The target was a DUF2218 domain-containing protein from Hyphomicrobiales.

Target sequence: MAIQSRTLIQTDHASKYLQQLAKHWSHKLADLTFDETTAHIPFRQGVILDMFANKDALEVQFITTDEDDALKMEGVFDRHLERFAFRETLHIDWHRKTLA

Starting nanobody, numbered sequentially like the target: QVQLQESGGGLVQAGGSLRLSCAASAADFDNYPVGWYRQAPGKERAAAAAAIFFFFGGAADSVKGRFTISRDNAKNTVYLQMNSLKPEDTAVYYCAARFIFNSGRLYWGQGTQVTVSS

All structures and binding outcomes described here were computed from models of the complex rather than measured.

## Step 1: position 101

Replacing F with L at position 101, in the binder's CDR3, gave poorer predicted binding, so the starting design was kept. The ring had rested against target I63 and L99, whereas leucine reached only L99. The smaller side chain probably covered less of this hydrophobic patch.

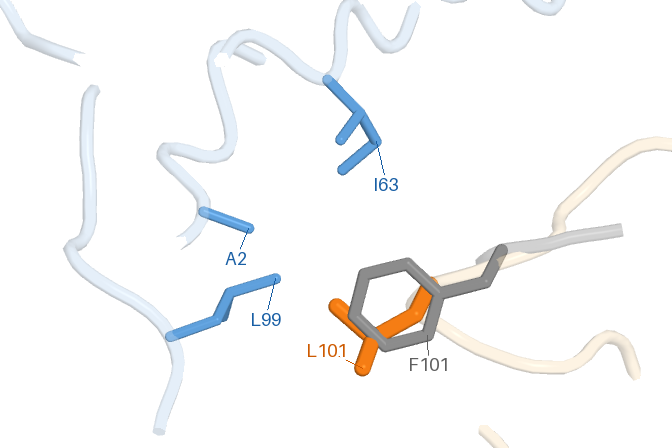
F to L at binder position 101 near target A2, I63 and L99, with the old side chain gray, the new one orange and target residues blue. Dashes in these pictures mark polar contacts in a single prediction; the text follows the consensus of the predictions, so the two can differ.

## Step 2: position 100

With I to V at position 100, the binder's modelled hold tightened, and the replacement was carried forward. Valine, also branched and nonpolar, preserved the backbone hydrogen bond to target Q61 and the contact with L99. Binder F56 lost a backbone hydrogen bond to target R6, so the contacts did not explain the gain.

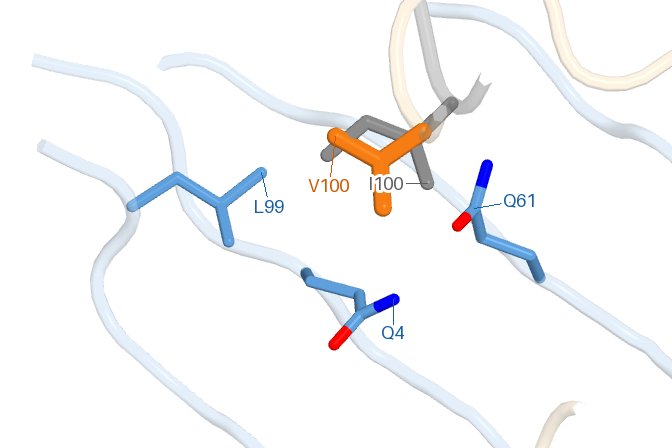
I to V at position 100, with target Q4, Q61 and L99.

## Step 3: position 101

F to L at position 101 was examined again, now alongside V100, and predicted binding was greatly diminished. Phenylalanine had lain against target A2 and L99, but leucine only grazed L99, again suggesting too little reach. Binder S103 also lost contact with target F52.

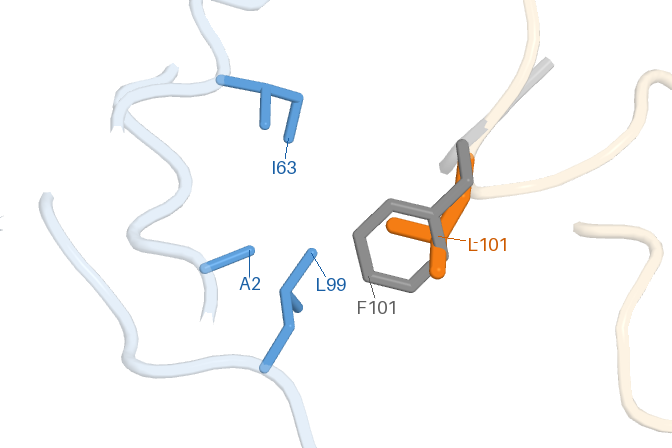
F to L at position 101, with target A2, I63 and L99.

## Step 4: position 102

Against the best design so far, N to G at position 102 lost on predicted affinity. Asparagine had made no stable target contact, and glycine merely brushed target H40 and D50. Binder R98 gained a salt bridge to D50, but binder S103 lost its hydrogen bond there and its contact with target F52. Glycine's flexibility may have unsettled the loop.

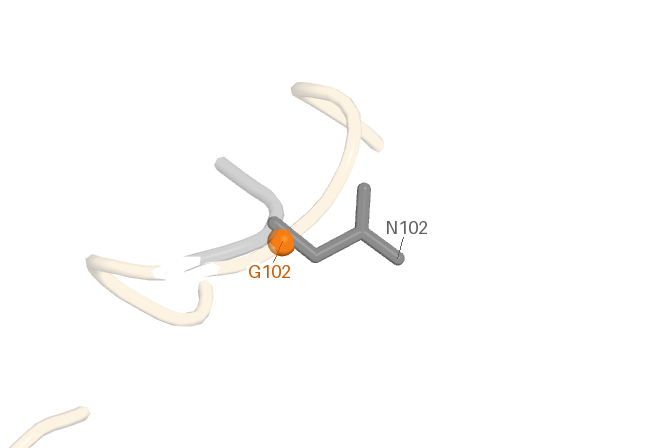
N to G at position 102, with no target residue near enough to draw.

## Step 5: position 101

Changing F to W at position 101 left predicted affinity about as it was, and phenylalanine was retained. Tryptophan met the same target residues, A2 and L99. Either aromatic ring apparently covered this surface adequately.

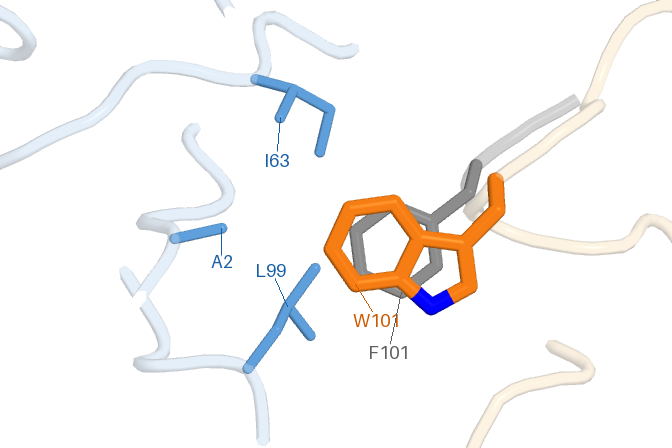
F to W at position 101, with target A2, I63 and L99.

## Step 6: positions 56 and 98

By the model's reckoning, F to T at position 56 in CDR2, together with R to M at position 98 in CDR3, made a far weaker binder. Threonine added a hydrogen bond to target E59 but gave up the ring's contacts with F52, V60 and Q61. Methionine lacked arginine's contact with target F52. The pose shifted, and binder V100 lost its backbone hydrogen bond to target Q61. Neither replacement could be blamed alone.

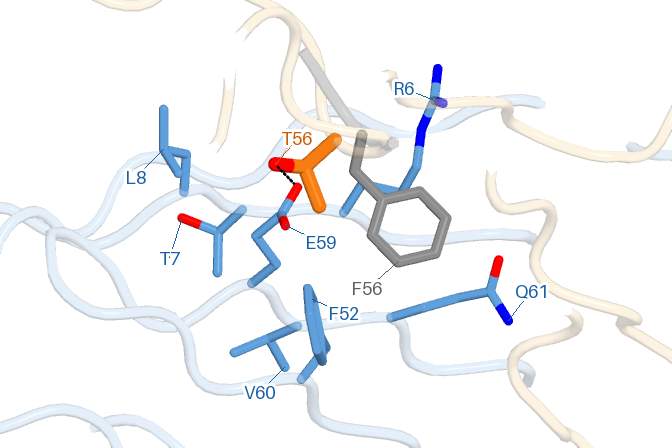
F to T at position 56, with target residues including R6, F52, E59 and Q61.

## Step 7: position 57

The result of G to D at position 57 was poorer predicted binding. Where glycine had skimmed target L8, aspartate pressed against it and formed a salt bridge with R6. However, the pose moved, and binder F56 lost its contact with target F52 and its backbone hydrogen bond to E59. Accommodating the side chain seemed to cost more than the charge pair returned.

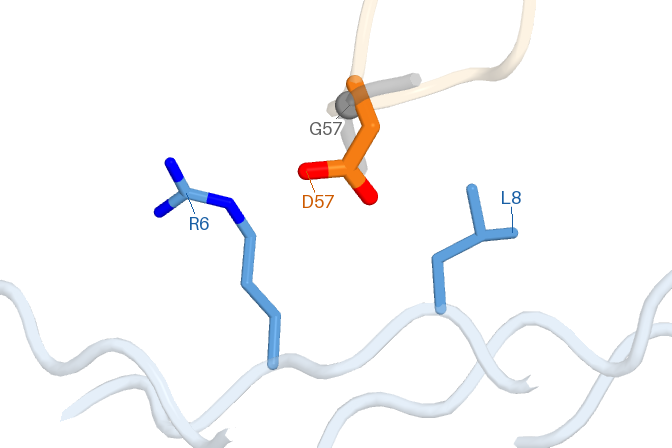
G to D at position 57, with target R6 and L8.

## Step 8: position 103

With S to H at position 103, the modelled hold loosened sharply. Serine had hydrogen-bonded to target D50 and touched F52, whereas histidine lay against H40 instead. Binder V100 also parted from target L99. The ring was probably too bulky for serine's place.

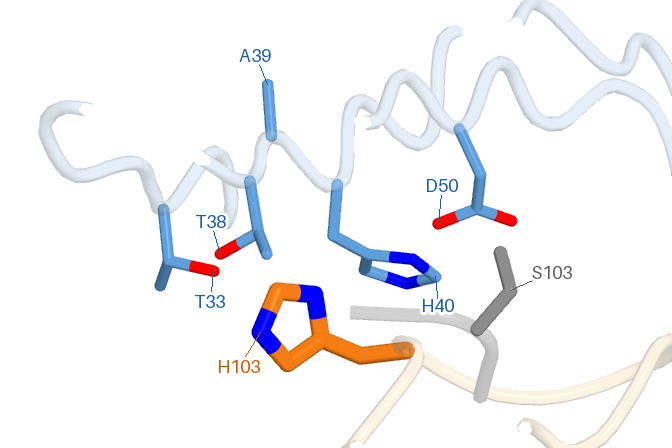
S to H at position 103 near target T38, H40 and D50, with the old binder superposed on the new pose.

## Step 9: position 103

When S to A at position 103 was examined, predicted binding was enhanced, and this became the best design so far. Alanine gave up the hydrogen bond to target D50 but nestled against both D50 and F52. Taken with histidine, this suggested that a compact fit mattered more than the hydroxyl, which must shed water to bind.

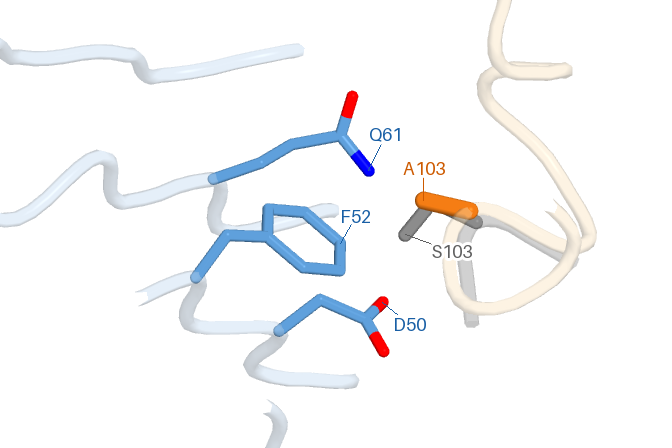
S to A at position 103, with target D50, F52 and Q61.

## Step 10: position 104

G to W at position 104 roughly tied with the best design so far on predicted affinity and was not adopted. Glycine had been in faint contact with target D50 and F52, while tryptophan leaned on H40. There appeared to be room for bulk, but little reward for it.

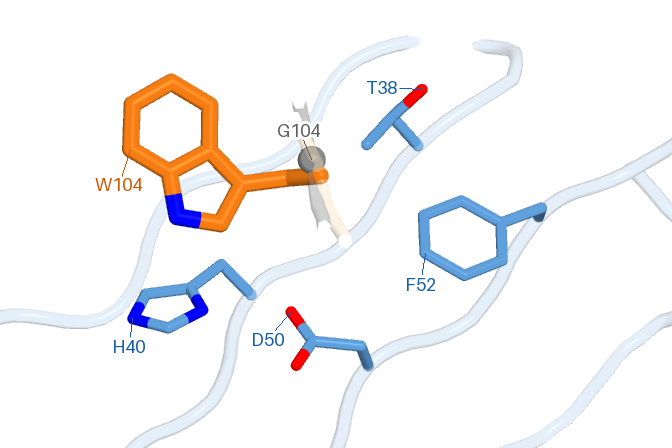
G to W at position 104, with target T38, H40, D50 and F52.

## Step 11: positions 101 and 104

Combining F to N at position 101 with G to I at position 104 greatly weakened predicted affinity. The variant could not be placed reliably on the target, so its contacts were unknown. Losing the ring against target A2 and L99 was a plausible cause, although isoleucine may have contributed.

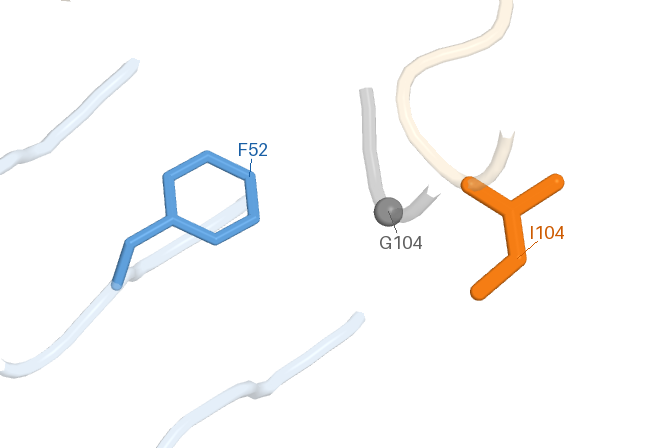
G to I at position 104 near target F52, with the variant superposed on the earlier pose.

## Step 12: position 54

The model rated F to L at position 54, in CDR2, a stronger binder, and leucine was carried forward. It kept the ring's contacts with target L8, N54 and E59 and dropped the one with A57. A smaller, more flexible hydrophobic side chain may have fitted more easily, though no new contact accounted for the gain.

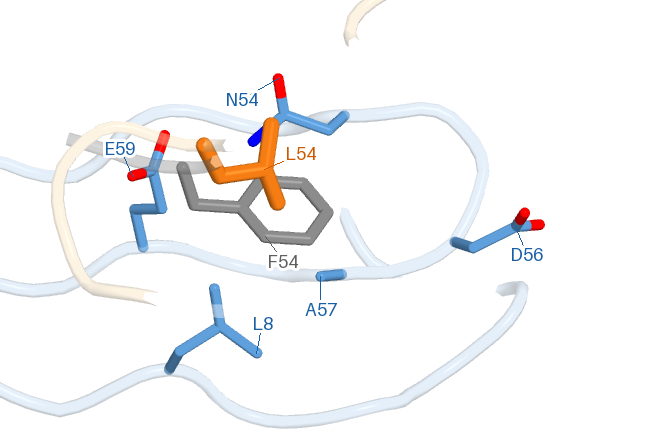
F to L at position 54, with target L8, N54, A57 and E59.

## Step 13: positions 30 and 101

D to N at position 30 in CDR1, paired with F to M at position 101, gave much poorer predicted binding. Binder position 30 lost its backbone hydrogen bond to target K97. Methionine touched target A2 and I63 but no longer L99. This was consistent with an aromatic preference at 101, although the two effects were not separated.

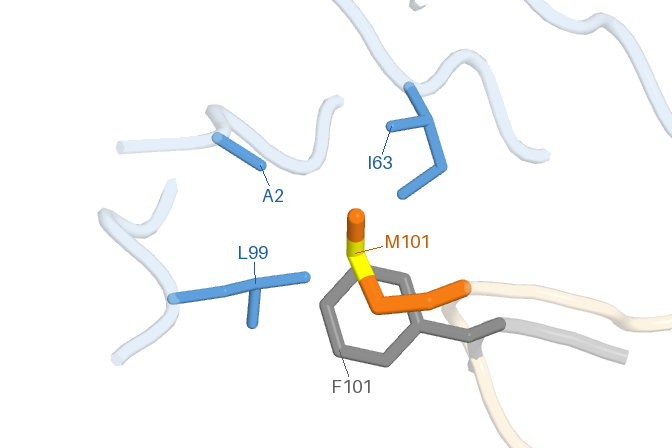
F to M at position 101, with target A2, I63 and L99.

## Step 14: positions 56 and 104

With F to W at position 56 and G to Q at position 104, the modelled hold tightened, and both were carried forward. Tryptophan kept the contacts with target R6, E59 and Q61, including the backbone hydrogen bond to E59, and exchanged V60 for F52. Glutamine hydrogen-bonded to target T33 and lay along H40, whereas glycine had only grazed F52. The broader ring, the long polar side chain or both could have helped.

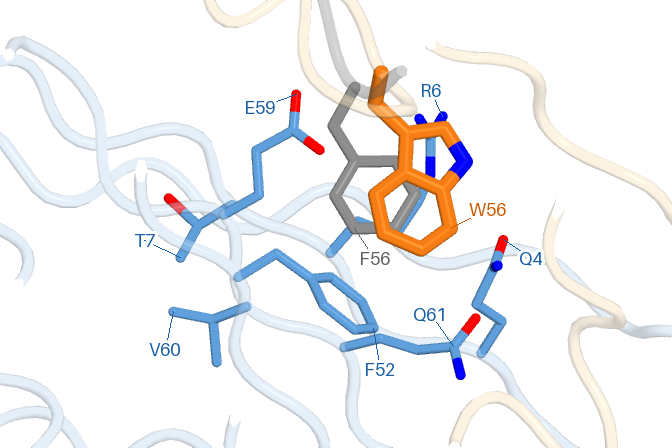
F to W at position 56, with target residues including R6, F52, E59 and Q61.

## Step 15: positions 54 and 56

Reverting L to F at position 54 and W to F at position 56 diminished predicted binding. Binder F54 touched target L8 in place of A53, and binder F56 added V60, but the binder's A48 and A51 lost their contacts with target N54. The result supported L54 and W56 as a pair, without apportioning credit.

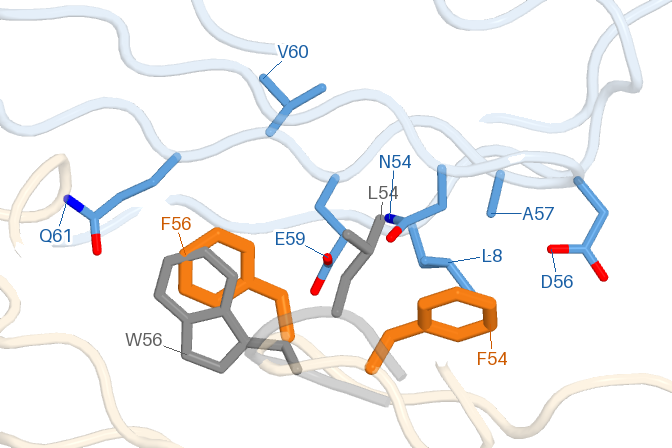
L to F at position 54 and W to F at position 56, with target residues including L8, N54, E59 and Q61.

## Step 16: position 58

Against the best design so far, G to L at position 58 lost heavily on predicted affinity. Glycine's backbone had hydrogen-bonded to target N54 and E59. Leucine instead lay against L8 and Q10, and the pose shifted. Its side chain probably prevented the close backbone approach that glycine allowed.

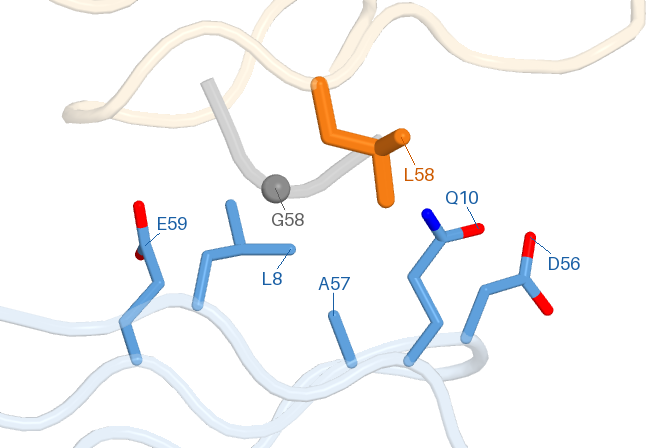
G to L at position 58, with target residues including L8, Q10 and E59.

## Step 17: position 51

Changing A to S at position 51, in CDR2, weakened predicted affinity. Alanine's backbone hydrogen bond to target N54 disappeared, and serine found no lasting contact. The pose moved, drawing binder L54 away from target A53 and A57. The added hydroxyl may have disturbed the loop's local fit.

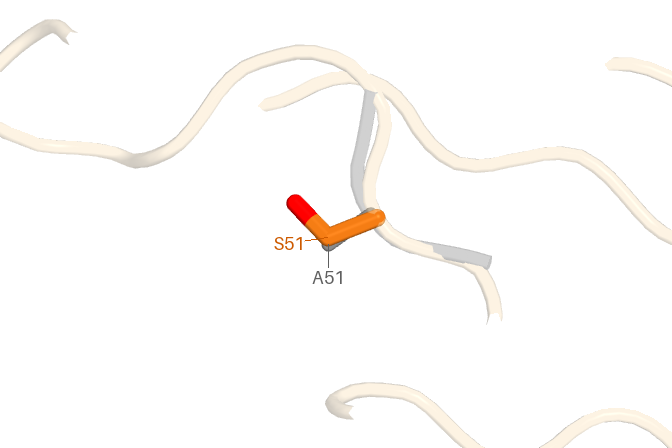
A to S at position 51, with the old binder superposed on the new pose and no target residue near enough to draw.

## The final design and the target's preferences

The best design overall came from step 14 and carried L54, W56, V100, A103 and Q104. It was predicted to bind far better than the starting nanobody, through a confidently modelled interface.

Final sequence: QVQLQESGGGLVQAGGSLRLSCAASAADFDNYPVGWYRQAPGKERAAAAAAIFLFWGGAADSVKGRFTISRDNAKNTVYLQMNSLKPEDTAVYYCAARFVFNAQRLYWGQGTQVTVSS

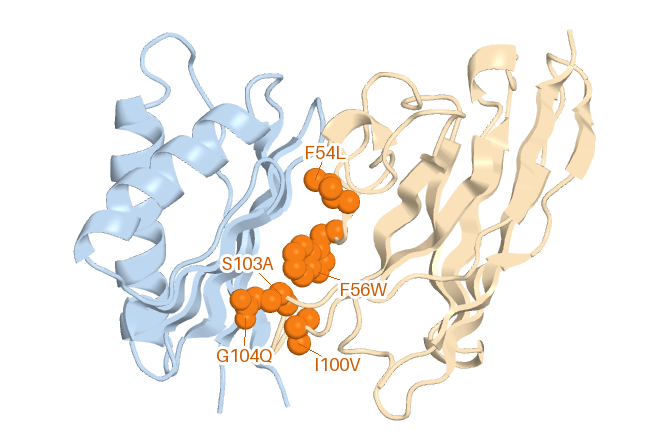
The final complex, with the target pale blue, the binder pale orange and side chains that differ from the start as orange spheres.

The predictions favored an interface carried by CDR2 and CDR3. In CDR2, binder positions 55 to 58 made backbone hydrogen bonds to target E59, while binder A51 and G58 did so to target N54. This arrangement suited alanine at 51, glycines at 57 and 58, leucine at 54, and a large aromatic at 56 spanning target R6, F52 and Q61.

In CDR3, the models preferred valine at 100, its backbone bonded to target Q61, an aromatic at 101 against target L99, and compact alanine at 103 beside target D50. Glutamine at 104 reached target T33 and H40, although its own contribution was never isolated. The predictions argued against losing the ring at 101, placing glycine at 102 or adding bulk at 51, 57, 58 or 103, even where a new salt bridge or hydrophobic contact appeared in return.